# Mutations in a nanobody designed against the sulfurtransferase complex subunit TusB

The target is the sulfurtransferase complex subunit TusB from Gammaproteobacteria.

Target sequence: MSSLHTISKSWHQVSWLYELLAFASEGDAVLLLGDAVQCVDSPITLASFVAKCKVQGIAVYVLQSDMQVRGVGEPISGINRIDDTGFVDLVVEHQQQVAW

Starting nanobody, numbered sequentially along the chain: QVQLVESGGGLVQAGGSLRLSCAVSGRTRIIKIVGWFRQAPGKEREFVAGINWRTGKTYVADSAKGRFTISRDNAKNSVYLQMDSLKPEDTALYYCAAGTGFVSSGYASPEDYDYWGQGTQVTVSS

Predicted starting complex, target first:
Amino acid sequence: MSSLHTISKSWHQVSWLYELLAFASEGDAVLLLGDAVQCVDSPITLASFVAKCKVQGIAVYVLQSDMQVRGVGEPISGINRIDDTGFVDLVVEHQQQVAW
Amino acid sequence: QVQLVESGGGLVQAGGSLRLSCAVSGRTRIIKIVGWFRQAPGKEREFVAGINWRTGKTYVADSAKGRFTISRDNAKNSVYLQMDSLKPEDTALYYCAAGTGFVSSGYASPEDYDYWGQGTQVTVSS
Repeated sequence: MSSLHTISKSWHQVSWLYELLAFASEGDAVLLLGDAVQCVDSPITLASFVAKCKVQGIAVYVLQSDMQVRGVGEPISGINRIDDTGFVDLVVEHQQQVAW
Repeated sequence: QVQLVESGGGLVQAGGSLRLSCAVSGRTRIIKIVGWFRQAPGKEREFVAGINWRTGKTYVADSAKGRFTISRDNAKNSVYLQMDSLKPEDTALYYCAAGTGFVSSGYASPEDYDYWGQGTQVTVSS
């Protein structure tokens, strides 16, 4: 059993994302969408978070359409860009969704 | 962290059948997809078939459609490639591979696969 964790609202502190990781299990996924995509091109902001996710076996994704609307650049290494088809695949792959 | 061990290769006459097995072990919860690739001497690795580890959705390359079937055995953490109606051009080293992140449409990009087995040789005589 695995969960898809979605984050749709802006966050001002990376510490909030680390609190999400305390509840996540190996094989879970994190999807950044909506206003939450604003910092995915910032290694200063997100590189340590992505490294922790990799160690814990948690995949990190960002919705491409939300990035494009907001003019966000290429996501940092370890954040996987997905389109709407990829979003549907994530939903089908995970038994639960948890909105943050 | 994920280990893949292929078996079942060998010599077979054209028109014959062979079943390849891929034993998957280690951190299997991080796996999204398992695929079979093949490589003939002097050529690049070519996608053969793939299966979504979580949903069981499959894709088979056009060159193998109607002849090859991919399946998994959840109890044994194994993936199988059943190869029927084999042709000499199917002669290659066959690799099992696993991906844990983004997967392109059709499962066919070797760059999406993070872990690779050592390969098992399939030789099809005329």

All structures and outcomes here are computed predictions, and none is an experimental measurement.

## Trial 1: R29N and R54T

In the starting binder, R29 of CDR1 grazes target E26 and G27, while R54 of CDR2 hydrogen-bonds to the G27 backbone and rests against target E93. Modeling suggests that, upon R29N and R54T, the binder loses much of its affinity. No reliable pose emerges. Removing positive charge near target glutamates may be responsible, but the two effects cannot be separated.

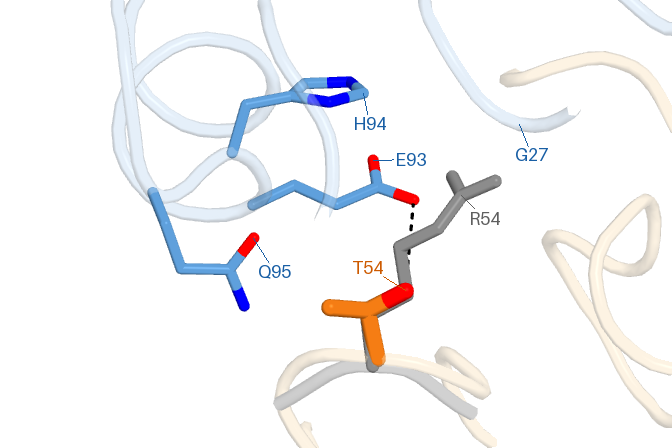
R54T near target G27, E93, H94 and Q95, with the old side chain gray, the new one orange and target residues blue. In every panel, a dashed line is a polar contact in that particular model; the text counts only contacts that most of the models share.

## Trial 2: R27F

Binder R27, in CDR1, forms a salt bridge with target E26 and a hydrogen bond to the backbone of target V55. As a result of R27F, predicted affinity falls sharply. The binding pose becomes uncertain, plausibly because a phenyl ring can supply neither polar interaction.

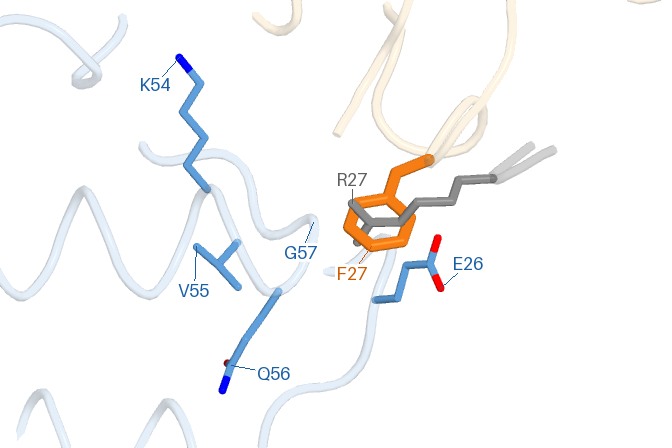
R27F near target E26, V55 and G57.

## Trial 3: R27S

Serine puts a small polar group in place of the arginine linking target E26 and V55. Once R27S is made, the predicted interaction is severely undermined. The model cannot place the binder with confidence, and serine is probably too short to span these partners.

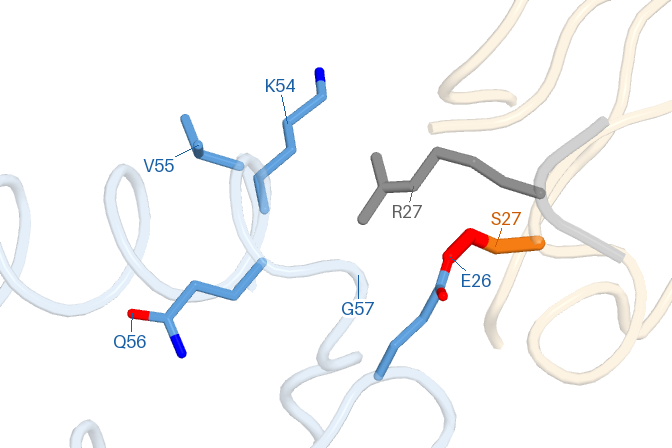
R27S beside target E26, V55 and Q56.

## Trial 4: R27N and I30K

This trial changes binder R27 together with I30, which lies against target E26 and G57. Modeling suggests a large loss of affinity upon R27N and I30K. No dependable pose results. Losing the arginine could suffice, so the trial says little about lysine at position 30.

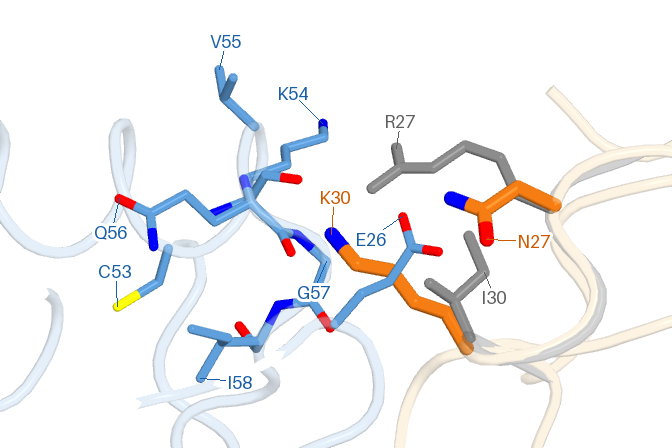
R27N and I30K laid onto the earlier design's pose, near target E26, V55 and G57.

## Trial 5: N52S

Binder N52, in CDR2, hydrogen-bonds to E93 on a target helix. As a result of N52S, predicted affinity drops steeply. The pose is unresolved, perhaps because the shorter serine cannot reach the glutamate.

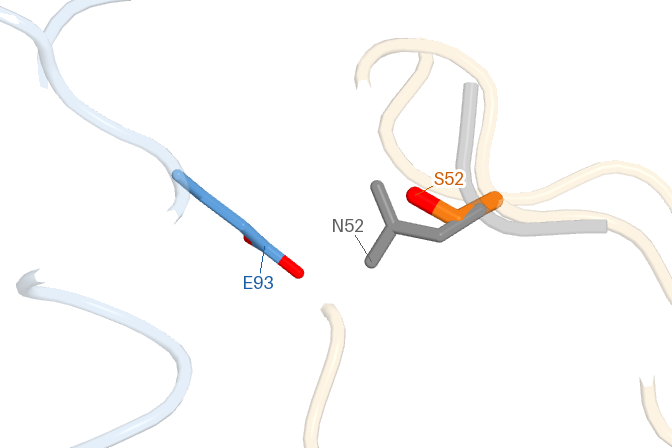
N52S beside target E93.

## Trial 6: N52R

The same asparagine, hydrogen-bonded to target E93, now becomes arginine. Once N52R is made, the predicted interaction is about as strong as in the current lead. R52 forms a salt bridge with E93 and contacts target D89, while binder K32 loses its own bridge to E93 and bonds to the target G27 backbone. One bridge appears simply to replace another. The starting design remains the current lead.

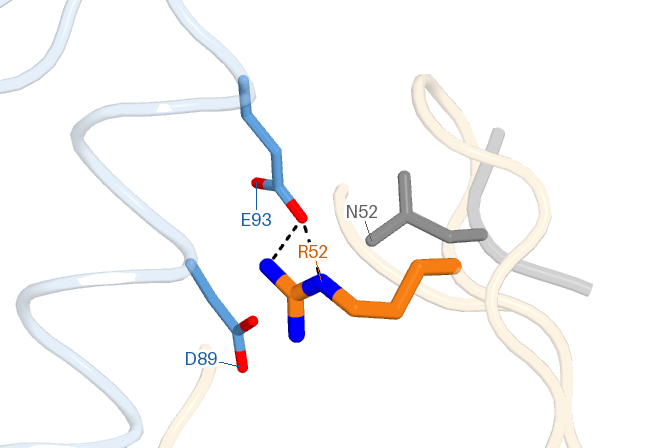
N52R with target D89 and E93.

## Trial 7: R27G

Glycine removes the binder side chain that engages target E26 and V55. Modeling suggests that, upon R27G, the binder has far less affinity. Its placement is uncertain, consistent with a lost anchor and possibly a more flexible CDR1.

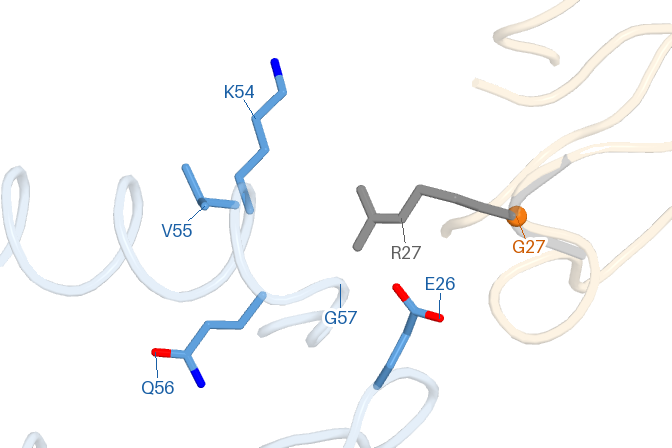
R27G laid onto the earlier design's pose, near target E26 and V55.

## Trial 8: R27K

Lysine keeps the positive charge with which binder R27 pairs with target E26. As a result of R27K, predicted affinity decreases greatly. No convincing pose is found, so charge alone seems insufficient. Arginine's longer reach and broad guanidinium group may be needed to engage E26 and the target V55 backbone together.

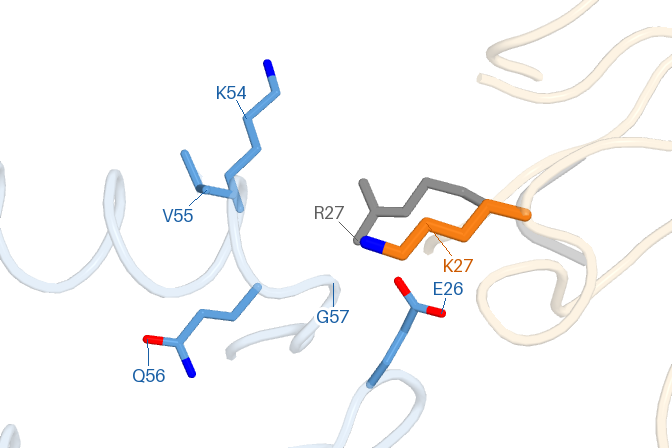
R27K laid onto the earlier design's pose, near target E26, V55 and G57.

## Trial 9: I30L and R54Y

Binder I30 contacts target E26 and G57, and binder R54 contacts target G27 and E93. Once I30L and R54Y are made, the predicted interaction is badly weakened. The complex has no trustworthy pose. Tyrosine is the larger chemical change, but leucine's different branching may also contribute.

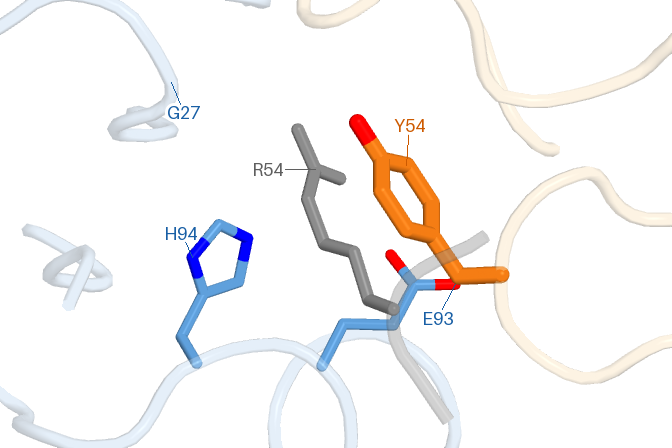
R54Y near target G27, E93 and H94.

## Trial 10: R29L and F102I

Binder R29 lightly contacts target E26 and G27, as F102 of CDR3 does target Y61, N80 and I82. Modeling suggests that, upon R29L and F102I, much of the affinity is lost. The pose becomes unreliable. Such marginal contacts do not explain so large an effect, and neither mutation can be singled out.

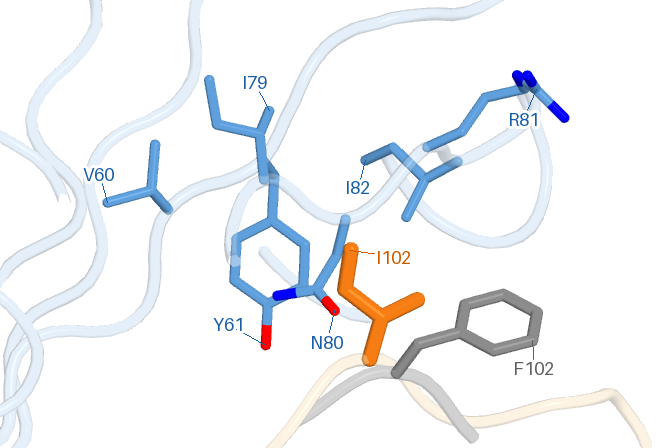
F102I laid onto the earlier design's pose, near target Y61, N80 and I82.

## Trial 11: R54H

Binder R54, which bonds to the target G27 backbone and lies against E93, now changes alone. As a result of R54H, predicted affinity decreases. No pose is well supported. Histidine is shorter and mostly neutral, so the result suggests a need for reach or charge, in keeping with the variants carrying threonine and tyrosine here.

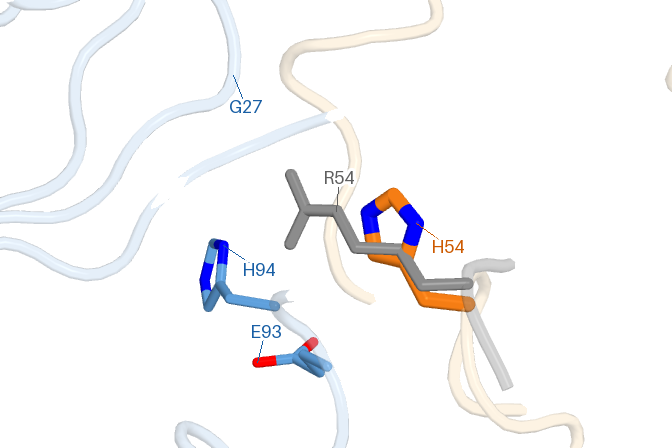
R54H beside target G27, E93 and H94.

## Trial 12: R29K

Binder R29, only loosely in contact with target E26 and G27, becomes lysine. Once R29K is made, the predicted interaction is strengthened. K29 settles against E26, suggesting that a slimmer side chain fits better while keeping positive charge near the glutamate. This variant becomes the current lead.

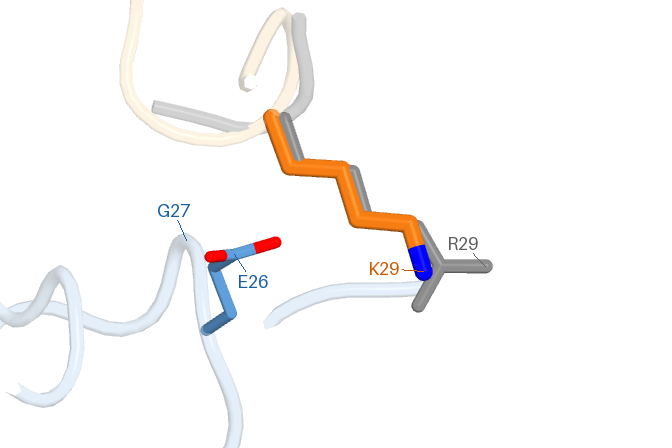
R29K with target E26 and G27.

## Trial 13: K32R

In the current lead, K32 of CDR1 forms a salt bridge with target E93. Modeling suggests that, upon K32R, the binder gains affinity. R32 keeps the bridge, hydrogen-bonds to the target's G27 and D28 backbones and to Y61 and H94, and lies against A59 and Y61. Binder R54 also gains a bond to H94. The guanidinium group probably helps by donating hydrogen bonds in several directions, tying the target loop to the region around E93. K32R joins R29K in the current lead.

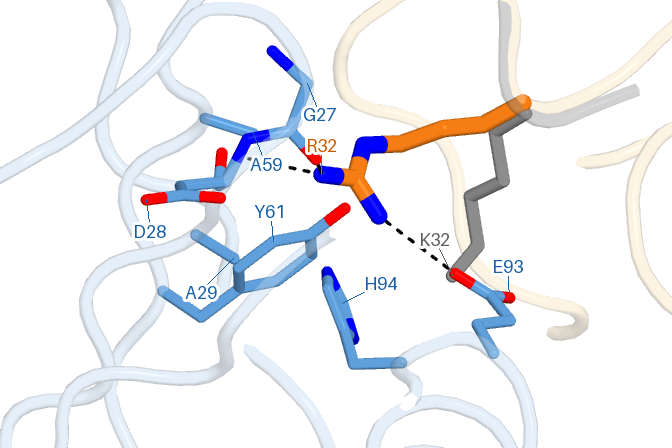
K32R among target G27, D28, A59, Y61, E93 and H94.

## Trial 14: R27F

Binder R27 still engages target E26 and V55 in the current lead. As a result of R27F on this background, predicted affinity decreases. The pose shifts, with F27 against target E26, Q56 and G57. Binder R54 gains a salt bridge to E93, but I30 leaves E26 and R32 loses its bonds to the G27 and D28 backbones. The new contacts apparently fail to replace the polar anchoring.

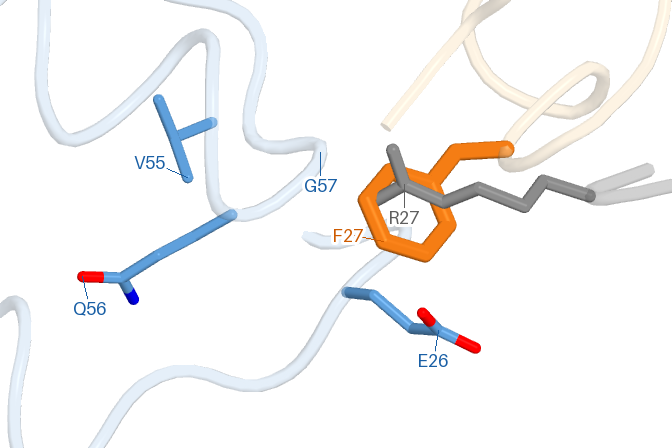
R27F near target E26, V55, Q56 and G57.

## Trial 15: T55I and V103T

Binder T55 of CDR2 rests against target V92 and E93, while V103 of CDR3 only brushes target I82. Once T55I and V103T are made, the predicted interaction is greatly strengthened. I55 extends the contact to target D89, and T103 meets target N80. Binder R27 sits closer against E26, R54 bonds to target S2, and F102 lies against Y61, although the hydrogen bonds to Y61 from R32 and the F102 backbone are lost.

Isoleucine may cover the nonpolar parts of the helix better, and threonine may suit the polar N80, but the gain cannot be assigned to either alone. Both enter the current lead.

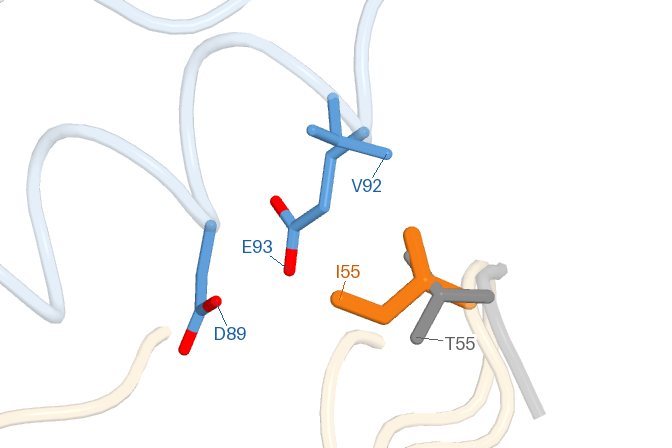
T55I with target D89, V92 and E93.

## Trial 16: R32L

Binder R32 pairs with target E93, contacts A59, and hydrogen-bonds to H94 and the G27 and D28 backbones. Modeling suggests that, upon R32L, the binder loses a great deal of affinity. L32 merely rests against E93, while binder R54 loses contact with E93 and I55 with D89. Leucine has no charge or side-chain donors, and their absence seems to loosen CDR2 as well.

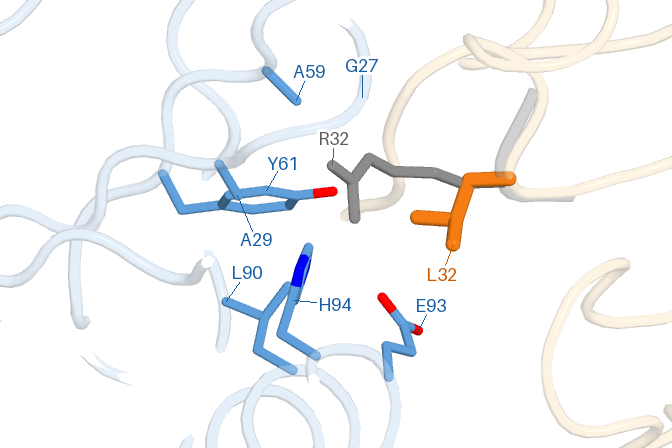
R32L near target G27, A59, E93 and H94.

## Trial 17: D114N

Binder D114, in CDR3, makes only glancing contact with target K54. As a result of D114N, predicted affinity roughly holds. N114 has no persistent target contact, and binder R54 loses its bond to target S2. The charge at this peripheral position appears to matter little, and the mutation is not carried forward.

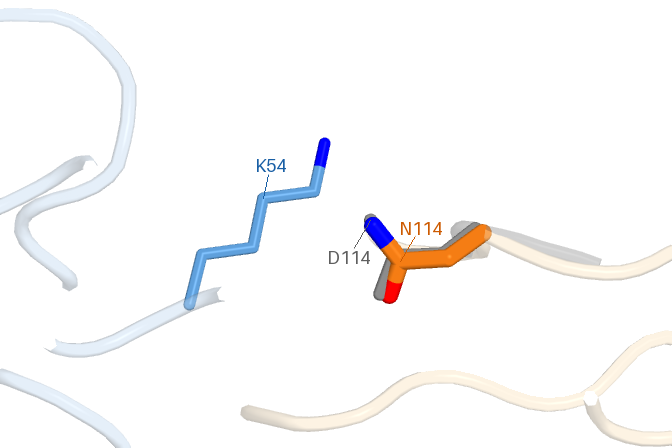
D114N near target K54.

## Trial 18: R27D

Aspartate reverses the charge of binder R27, which lies against target E26, pairs with it and bonds to the V55 backbone. Once R27D is made, the predicted interaction is severely undermined. The pose shifts and D27 finds no stable partner. Binder K29 and I30 leave E26, and I30 leaves G57, though N52 gains a bond to target D89. Repulsion from E26 probably compounds the loss of the arginine.

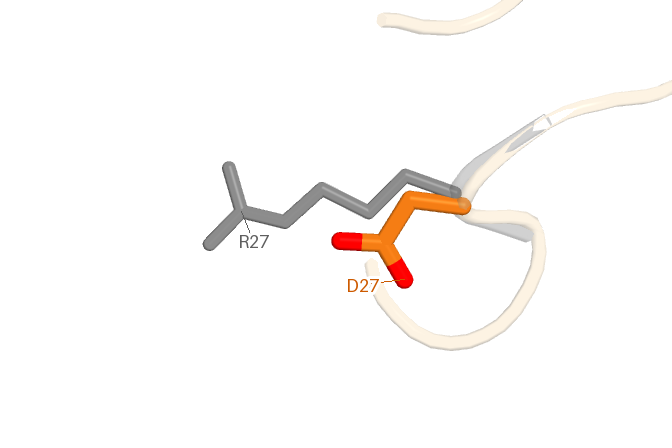
R27D with the old binder laid onto the new pose and no target residue close enough to be drawn.

## Trial 19: R27F

Phenylalanine replaces the arginine engaging target E26 and V55, this time with T55I and V103T present. Modeling suggests that, upon R27F, the binder loses affinity. F27 only skims E26, and binder R54 loses its bond to target S2. The improvements elsewhere may soften the loss relative to trial 2, but the ring still appears unable to substitute for arginine.

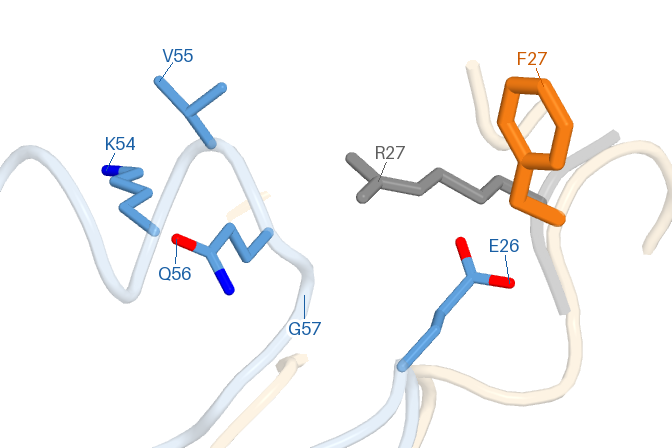
R27F beside target E26, V55 and G57.

## The resulting design and what TusB asks of a binder

The best design comes from trial 15 and carries R29K, K32R, T55I and V103T. Its interface is modeled with confidence, and its predicted binding is far better than that of the starting nanobody.

Final sequence: QVQLVESGGGLVQAGGSLRLSCAVSGRTKIIRIVGWFRQAPGKEREFVAGINWRIGKTYVADSAKGRFTISRDNAKNSVYLQMDSLKPEDTALYYCAAGTGFTSSGYASPEDYDYWGQGTQVTVSS

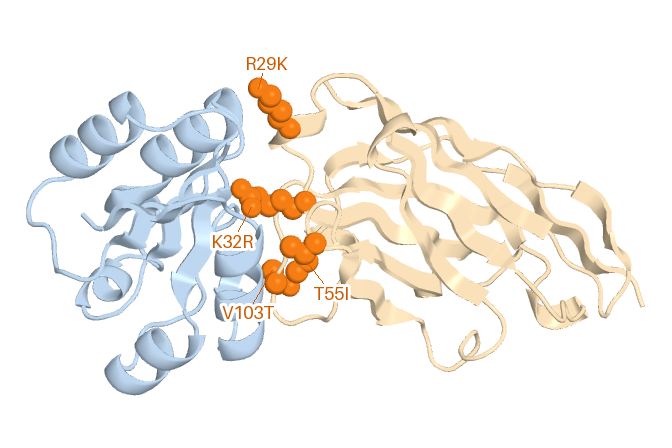
The whole final complex, with the target pale blue, the binder pale orange and side chains that differ from the start as orange spheres.

The predictions favor positive charges and hydrogen-bond donors directed at target E26, E93 and nearby backbone groups. Arginine is preferred at binder position 27 for E26 and V55, at 32 for G27, D28, E93 and H94, and at 54 for G27 and H94. Lysine is preferred at 29, beside E26. Position 52 seems to need a donor long enough to reach E93, with asparagine and arginine serving about equally.

Around these anchors, the favored design places I30 against target E26 and G57, I55 along the helix at D89, V92 and E93, and T103 against N80, although none was tested alone. The same caution applies to binder F102, which covers target Y61, I82, G86 and L90. Binder K57, paired with target D89, and S104, bonded backbone to backbone with target R81, were never varied.

The predictions disfavor every replacement tried for binder R27, including lysine, as well as leucine at 32, serine at 52 and histidine at 54. Removing the charge at 114 makes little difference, whereas placing a negative charge at 27, opposite target E26, is to be avoided.